# A nanobody against a Streptomyces carboxypeptidase-like regulatory domain

An isoleucine sits at the centre of this site, on a strand of the carboxypeptidase-like regulatory domain-containing protein from Streptomyces niveus. A nanobody reaches it from two loops, CDR2 and CDR3. All structures and outcomes here are computed predictions, and none is an experimental measurement.

Target sequence: MTAPPTGEPSTEDASTGTTVVHGFVRTEEGMPVADAVLTLVAPAGTRLDRVATLADGSYILSAPIGGSYLLAATSRAYEPWSRHITVGRDPLVHDLTLSPQEAASPSHPA

Starting nanobody: QVQLQESGGGLVQAGGSLRLSCTVSGRTDSILAMGWFRQAAGKGREFVAAMILRIGVTYHTDSVKGRFTISKDSAKNTMYLQMNSLKPEDTAVYYCAHMDGFGGGLYSEDDWNWGQGTQVTVSS

Modelled complex:
Amino acid sequence: MTAPPTGEPSTEDASTGTTVVHGFVRTEEGMPVADAVLTLVAPAGTRLDRVATLADGSYILSAPIGGSYLLAATSRAYEPWSRHITVGRDPLVHDLTLSPQEAASPSHPA
Amino acid sequence: QVQLQESGGGLVQAGGSLRLSCTVSGRTDSILAMGWFRQAAGKGREFVAAMILRIGVTYHTDSVKGRFTISKDSAKNTMYLQMNSLKPEDTAVYYCAHMDGFGGGLYSEDDWNWGQGTQVTVSS
């Protein structure tokens, strides 16, 4: 039995030359960090993609195949994080751990 | 809750074609990826193809590249697997699957939520 092809092309084409970077953002204790912002930056400084982590700490970014990029993560309560990554043709799993920022000094009596 | 309904399986001669369909219903706004896995008799489930919905990028296992194409029709909430140049070794139960978070391995069965499956049998 042979199904005919659809009469309509896919509205989302398979991307040649693009793959993904995905993973979890967690605390040092292994807890997910939601709403952390992940940014992928090209060597010339251009922002290629930017997303926020989901409630389970997961994220996914698009990246051109075969490049080296800066992966950066920011979150309000945590130290900024960044790392250079090299992306091939397959999905790249890149988990990362954020460290808490040192808390601001408590309010002091005047 | 997401519900998946596979269809389009059946018996086909080697060299033939089939198109599998997976209609998706329920809470679909949480789905981040859709895919197909297959399981031949007596074997584990293996990755076949996947699509990342936000980005549109697709992946195919090496043994099906050039023969199978994953696609979707967003207006119908339906994902397809077009299978061309079928071989007897493609005989398997094919499962549509969805992934709601991106932290796991895209090729690993443990990170996906499964449909009921549809049988594809390719005769020589």
């Amino acid at each position: 039995m042979t199904a005919p092809p659809t009469g309509e092309p896919s509205t989302e084409d398979a991307s040649t030359g693009t793959t993904v970077v995905h993973g979890f953002v967690r605390t040092e204790e292994g807890m997910p960090v939601a709403d952390a912002v992940l940014t992928l930056v090209a060597p010339a400084g251009t922002r290629l993609d930017r997303v926020a982590t989901l409630a389970d700490g997961s994220y996914i970014l698009s990246a051109p195949i075969g490049g080296s990029y800066l992966l950066a993560a920011t979150s309000r309560a945590y130290e900024p994080w960044s790392r250079h990554i090299t992306v091939g043709r397959d999905p790249l799993v890149h988990d990362l751990t954020l460290s808490p920022q040192e808390a601001a000094s408590p309010s002091h009596p005047a | 809750q997401v519900q998946l309904q596979e269809s389009g399986g059946g018996l086909v001669q080697a060299g033939g074609s089939l198109r599998l369909s997976c209609t998706v219903s329920g809470r679909t706004d949480s789905i981040l990826a859709m895919g197909w896995f297959r399981q031949a008799a007596g074997k584990g489930r293996e990755f076949v193809a996947a699509m990342i919905l936000r980005i549109g990028v697709t992946y195919h296992t090496d043994s099906v590249k050039g023969r199978f194409t994953i696609s979707k029709d967003s207006a119908k909430n339906t994902m397809y697997l077009q299978m061309n140049s079928l071989k007897p070794e493609d005989t398997a139960v094919y499962y549509c699957a969805h992934m709601d978070g991106f932290g796991g391995g895209l090729y690993s069965e443990d990170d996906w939520n499964w449909g009921q499956g549809t049988q594809v049998t390719v005769s020589s």

Numbering runs sequentially along each chain, without an antibody scheme. The central isoleucine is target Ile60. At the start, binder Ile52 and Phe102 pack against it, while binder Arg54 hydrogen-bonds to its backbone and forms a salt bridge with target Asp49. Binder Tyr59, Leu106 and Tyr107 gather around target Pro91.

Every mutation is in the binder. Each mutant is made from and compared with the template, meaning the best design so far.

## The two loops along the target's strands

Gly101Ser changes a CDR3 glycine that only grazes target Asp56 and Ser58. Predicted binding is much stronger, and this mutant becomes the template. Ser101 hydrogen-bonds to target Asp56, the pose shifts, and binder Phe102 gains a backbone hydrogen bond with target Gly23. A small hydroxyl suits a neighbouring carboxylate and probably helps to seat the loop.

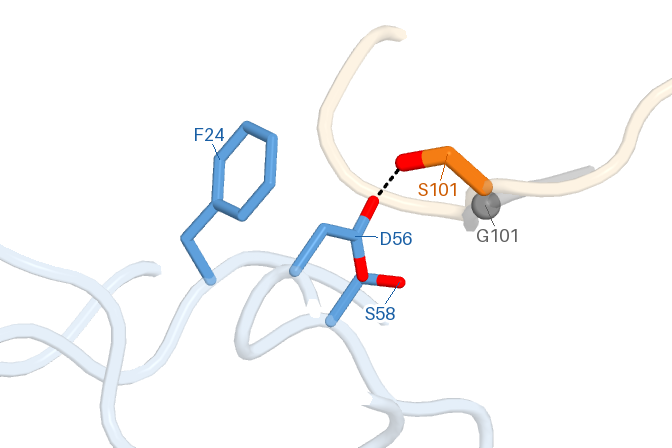
Gly101Ser beside target Phe24, Asp56 and Ser58, with the old side chain gray, the new one orange and target residues blue. Each close-up shows one of several predicted models, with close polar atoms joined by dashes; the discussion ignores those that don't recur across predictions.

Val57Leu lengthens a CDR2 side chain that rests on target Ala14. The mutation is expected to hurt and is dropped. Leu57 lies against target Thr18 and Thr19 in a shifted pose, suggesting that the extra length displaces the loop.

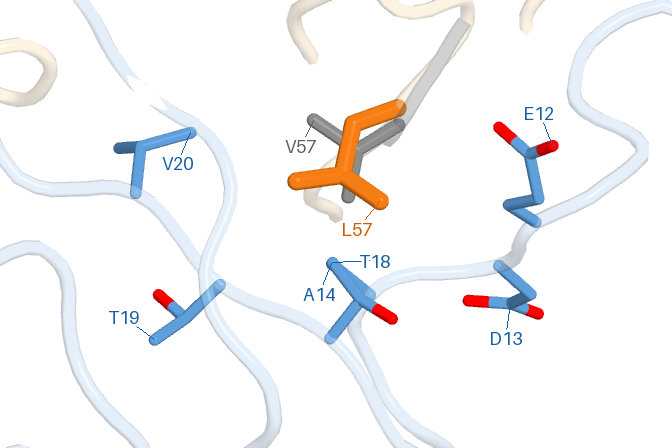
Val57Leu near target Ala14, Thr18 and Thr19.

The next mutant combines Arg54Val, Thr58Trp and Tyr107Gln. Arg54 holds target Asp49 and the Ile60 backbone, Thr58 hydrogen-bonds to the backbone of target Asp13 and Ala14, and Tyr107 leans on target Pro91. This is expected to be a much weaker binder, with no reliable placement on the target. Valine cannot form the salt bridge, but any of the three mutations could contribute.

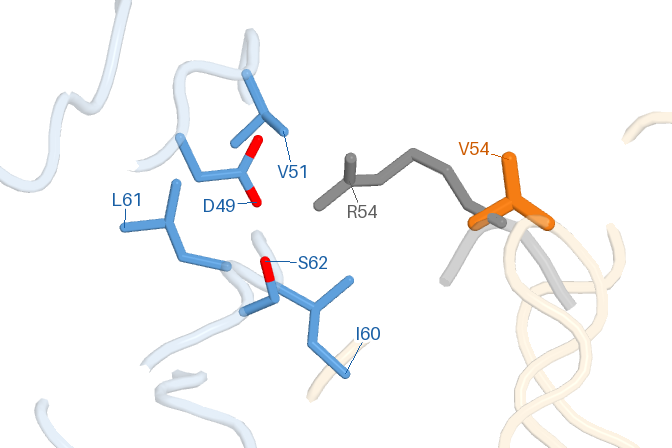
Arg54Val with target Asp49, Val51 and Ile60.

Phe102Leu replaces a CDR3 ring that packs on target Tyr59 and Ile60, while its backbone hydrogen-bonds to target His22, Gly23 and Ser58. Predicted binding is far weaker, and the complex has no dependable pose. Leucine keeps the hydrophobic character, so the broad, flat ring is probably what fits here and holds the backbone in register.

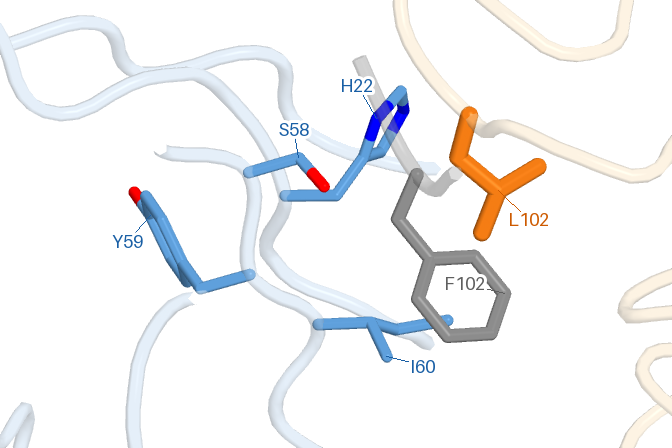
Phe102Leu among target His22, Ser58, Tyr59 and Ile60.

Thr58Asp, Tyr59Glu and Phe102Val come together. Thr58 and Phe102 start with the contacts just described, and binder Tyr59 hydrogen-bonds to target Thr19 and the Val20 backbone while packing on Pro91. The set is predicted to diminish binding sharply, leaving no credible pose. Losing two rings and adding two negative charges against an acidic target are both plausible causes.

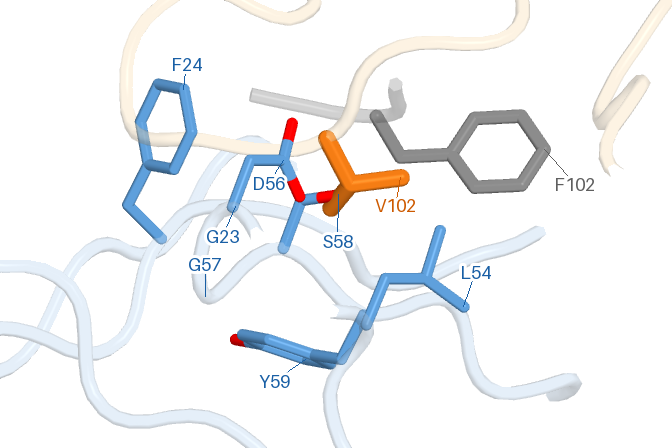
Phe102Val near target Gly23, Phe24, Ser58 and Tyr59.

## CDR3 around target His22 and Pro91

Gly104Thr adds a branched side chain where the CDR3 backbone hydrogen-bonds to target His22. It is expected to hurt badly, and the nanobody cannot be placed with confidence. Glycine can adopt backbone angles that other residues resist, and the loop may need that freedom.

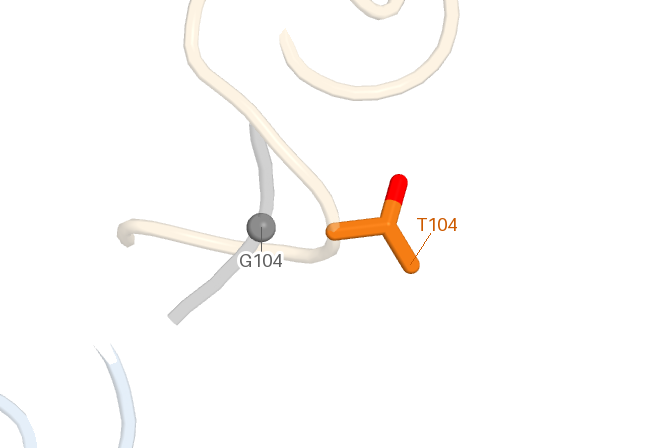
Gly104Thr, with no target residue close enough to be drawn.

Met99Arg, Asp100Glu and Tyr107Phe all lie in CDR3. Met99 and Asp100 have no lasting contact with the target, and Tyr107 packs on target Pro91. Predicted binding is stronger, so all three enter the template. Arg99 still has no steady partner, Glu100 just brushes target Leu54, and Phe107 stays on Pro91. The backbone bond from Phe102 to target Gly23 disappears. The tyrosine hydroxyl seems dispensable, but the contacts do not explain the gain or show which mutation supplies it.

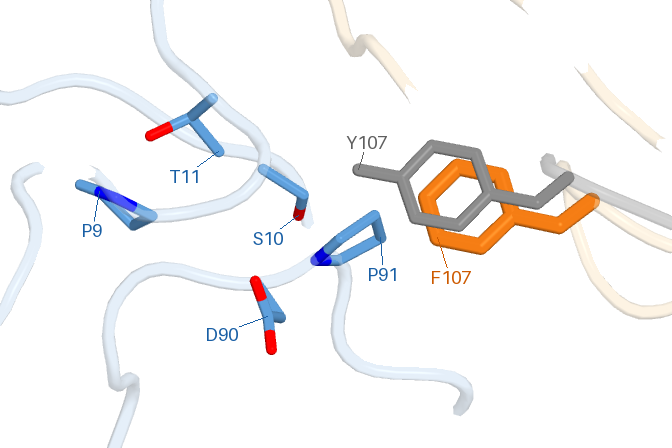
Tyr107Phe near target Pro9, Thr11, Asp90 and Pro91.

Leu32Val, Thr58Ile and Leu106Ser touch all three CDRs. Leu32 rests on target Leu54, Thr58 now only skims target Ser10, Thr11 and Asp13, and Leu106 packs on target His22 and Pro91. The mutant is expected to be a far weaker binder and finds no convincing pose. Shortening both leucines may remove useful nonpolar surface, though the three effects cannot be separated.

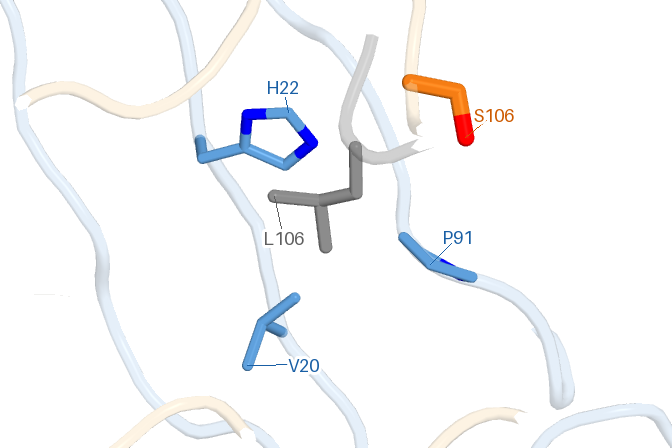
Leu106Ser with target Val20, His22 and Pro91.

Leu106Met changes that same leucine on target His22 and Pro91, this time alone. Predicted binding is much weaker. The pose moves, and Met106 only grazes target Val20 and Ile60. Binder Tyr59 also loses its packing on target Thr11, and binder His60 its backbone bond with target Ser10. Leucine's branched shape apparently fits this spot better than a flexible, linear chain of similar size.

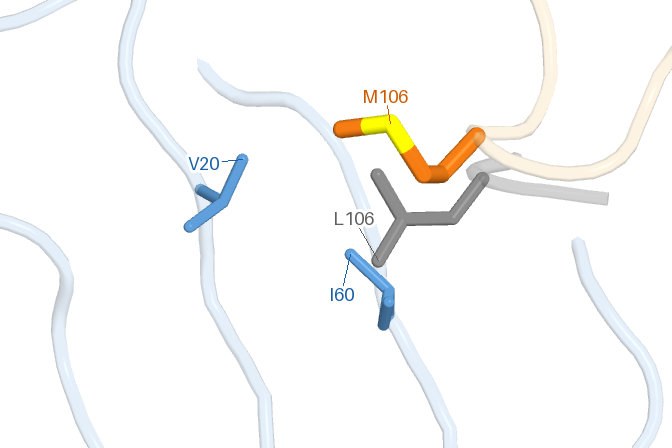
Leu106Met near target Val20 and Ile60.

Gly103Ser alters a glycine in faint contact with target Gly23, Phe24 and Ser58. Predicted binding is about the same, and the template keeps its glycine. Ser103 packs on target Phe24, while binder His60 loses its backbone bond with target Ser10. There seems to be room for a small side chain, but no net benefit.

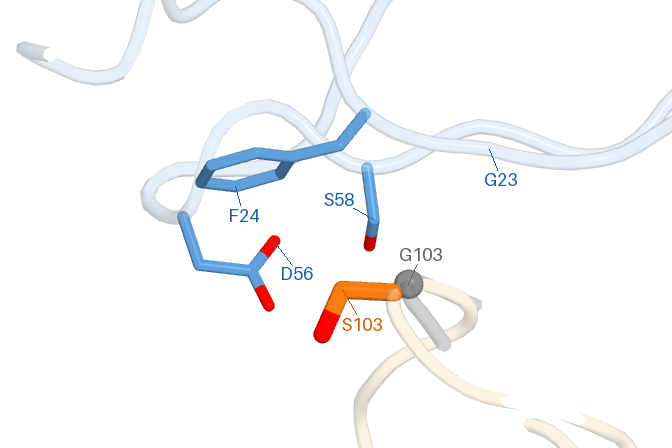
Gly103Ser beside target Gly23, Phe24 and Ser58.

## Target Thr18, Asp49 and the neighbouring strands

Val57His puts a polar ring in place of the valine, which in this template packs on target Thr18. The mutation is predicted to diminish binding greatly. His57 hydrogen-bonds to target Thr18 and packs along Thr18, Thr19 and Val20, but binder Tyr59 loses its hydrogen bond to target Thr19. As with leucine, a larger residue gains contacts of its own while apparently disturbing the fit around it.

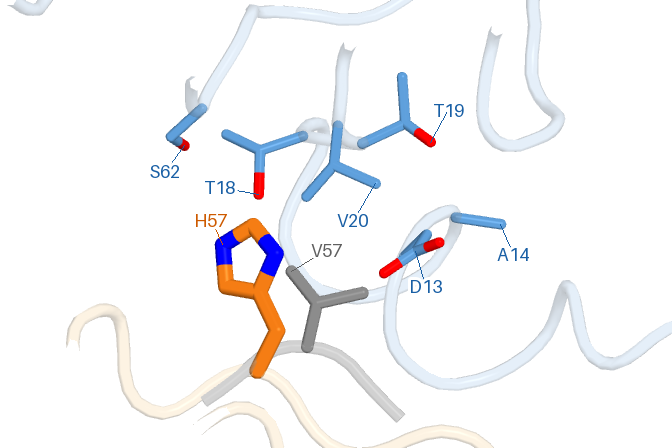
Val57His along target Thr18, Thr19 and Val20.

Ile55Arg introduces a positive charge at a CDR2 position that packs on target Ser62. Predicted binding is essentially unchanged, and the mutation is not kept. In a shifted pose, Arg55 forms a salt bridge with target Asp49, hydrogen-bonds to Ser62 and the Ile60 backbone, and packs on Ile60 and Leu61. Binder Arg54 gives up its own bonds to Asp49 and Ile60. Elsewhere, binder Val57 gains target Val20 and Phe102 gains target Leu54, while binder Tyr59 leaves target Thr11. One arginine takes over the other's role, which probably explains the even result.

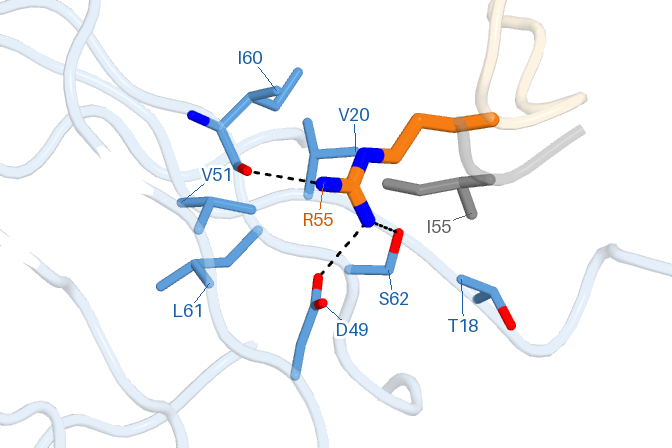
Ile55Arg with target Asp49, Ile60, Leu61 and Ser62.

Gly104Gln places an unbranched polar side chain on the residue whose backbone bonds to target His22. This mutant is expected to be a much weaker binder. The backbone bond survives, though binder Tyr59 loses its packing on target Thr11. These contacts hardly account for the drop, but together with threonine the result suggests that the loop needs glycine here.

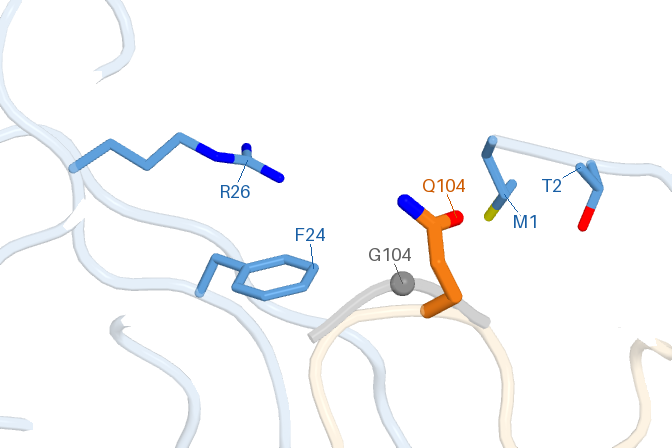
Gly104Gln near target Met1, Thr2, Phe24 and Arg26.

Arg54Val, now on its own, replaces the partner of target Asp49 and the Ile60 backbone. Predicted binding is far weaker, with no trustworthy pose. Valine has neither the reach nor the charge for these bonds, so this mutation could have been enough to undo the earlier triple mutant.

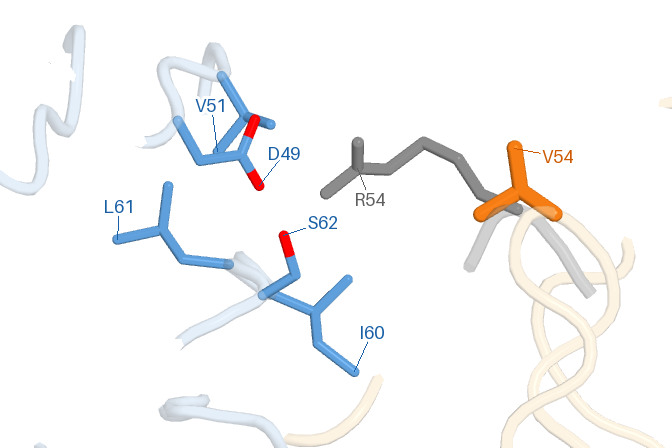
Arg54Val beside target Asp49, Ile60 and Ser62.

Arg54Ser offers a small hydroxyl in place of the same salt bridge and hydrogen bond. It too is expected to hurt severely, and the pose is again uncertain. Polarity alone seems insufficient, as the site appears to need a long side chain ending in a positive charge.

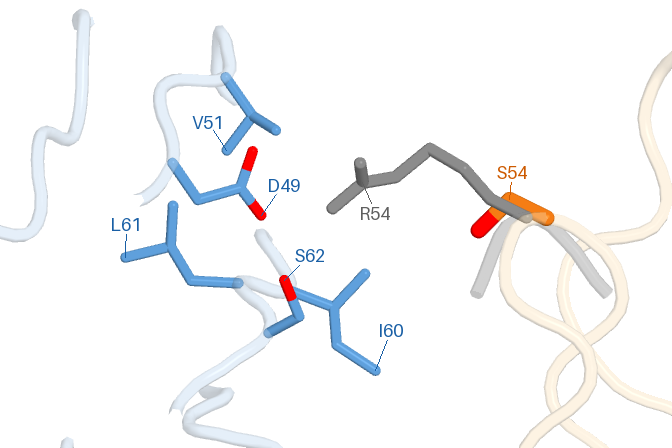
Arg54Ser beside target Asp49, Ile60 and Ser62.

## The far end of CDR3 and the Ile60 patch

Asp110Ser removes a negative charge from a CDR3 position with no persistent target contact. It is predicted to boost binding and joins the template. Ser110 makes no steady contact either, and binder His60 loses its backbone bond with target Ser10. The contacts do not explain the gain, although less repulsion from an acidic target or a change in loop shape is possible.

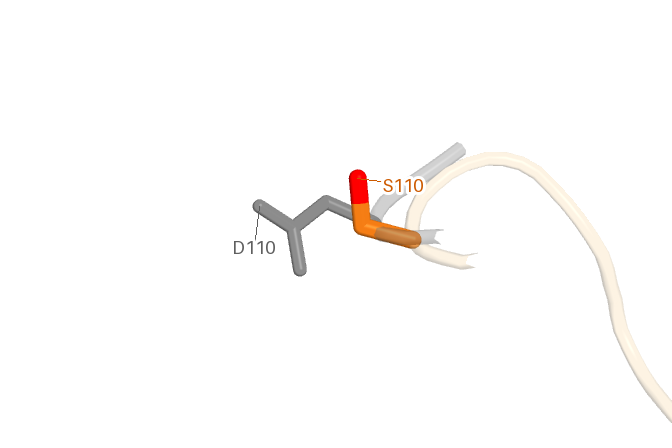
Asp110Ser, with no target residue close enough to be drawn.

Ile55Phe enlarges a side chain that now packs on target Ile60 and Ser62. Predicted binding is much weaker, and no well-defined pose emerges. Since the long but flexible arginine is tolerated here, the difficulty is probably the rigid width of the ring.

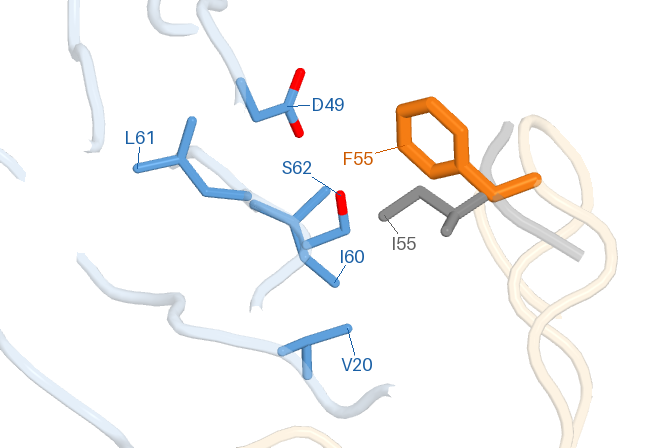
Ile55Phe with target Val20, Ile60 and Ser62.

Arg54His, Tyr59Ile and Ser101Lys each change a hydrogen-bonding residue. Arg54 holds target Asp49 and the Ile60 backbone, binder Tyr59 bonds to target Thr19 and Val20 and packs on Val20 and Pro91, and Ser101 bonds to target Asp56 and Ser58. The combination is expected to hurt heavily and yields no reliable complex. Losing Arg54 could suffice, so little can be concluded about the other two mutations.

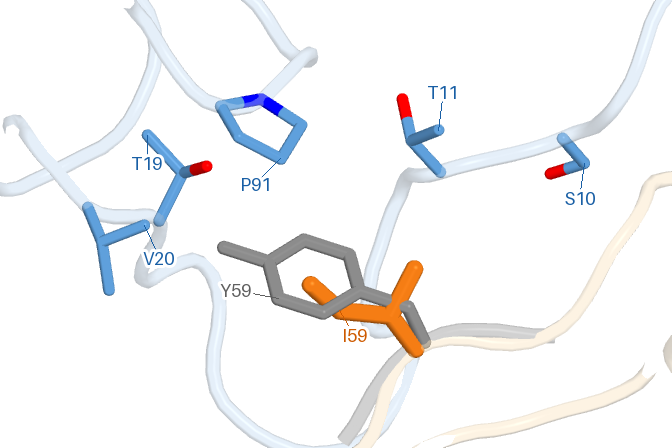
Tyr59Ile near target Thr19, Val20 and Pro91.

Val57Glu, Phe102Leu and Gly103Arg span CDR2 and CDR3. Val57 rests on target Thr18, Phe102 packs on target Tyr59 and Ile60 with backbone bonds to His22 and Ser58, and Gly103 lightly touches target Phe24 and Ser58. The mutant is expected to be a far weaker binder, without a settled pose. Phe102Leu alone has a similar effect on an earlier template, so the two new charges cannot be judged.

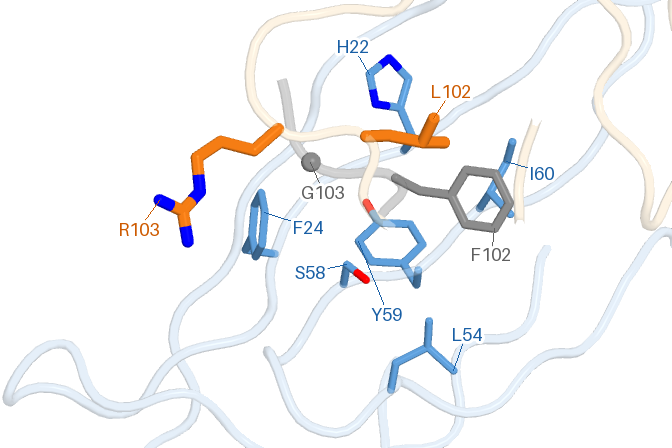
Phe102Leu and Gly103Arg among target His22, Phe24, Tyr59 and Ile60.

## The interface as a whole

The best design carries Met99Arg, Asp100Glu, Gly101Ser, Tyr107Phe and Asp110Ser, all in CDR3. Its predicted binding is much stronger than that of the starting nanobody, and its interface is modelled with moderate confidence.

Final nanobody: QVQLQESGGGLVQAGGSLRLSCTVSGRTDSILAMGWFRQAAGKGREFVAAMILRIGVTYHTDSVKGRFTISKDSAKNTMYLQMNSLKPEDTAVYYCAHRESFGGGLFSESDWNWGQGTQVTVSS

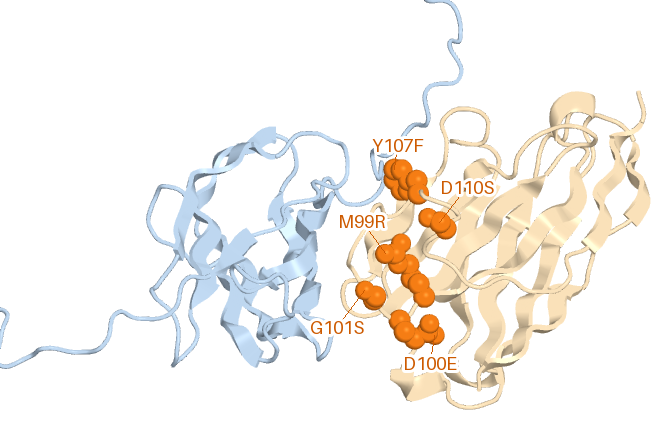
The final complex, with the target pale blue, the binder pale orange and side chains that differ from the start as orange spheres.

The predictions favor a binder that covers target Ile60 with nonpolar side chains and surrounds that patch with specific polar bonds. In CDR2, this means Arg54 for target Asp49, Ile52 and Ile55 on target Ile60, and a compact Val57 on target Thr18. Binder Tyr59 links target Thr19, Val20 and Pro91, although it is never mutated alone.

In CDR3, they favor a small hydroxyl at 101 for target Asp56 and Ser58, a phenyl ring at 102, glycine at 104 and a branched leucine at 106 against target His22 and Pro91. Phenylalanine serves at 107 on target Pro91, and serine is preferred to aspartate at 110, away from the contact surface.

The changes they disfavor are short, neutral replacements for Arg54, a ring at 55, extra bulk at 57, an aliphatic residue at 102, a side chain at 104 and methionine at 106. A new contact is worth little here when it costs one that the binder already has.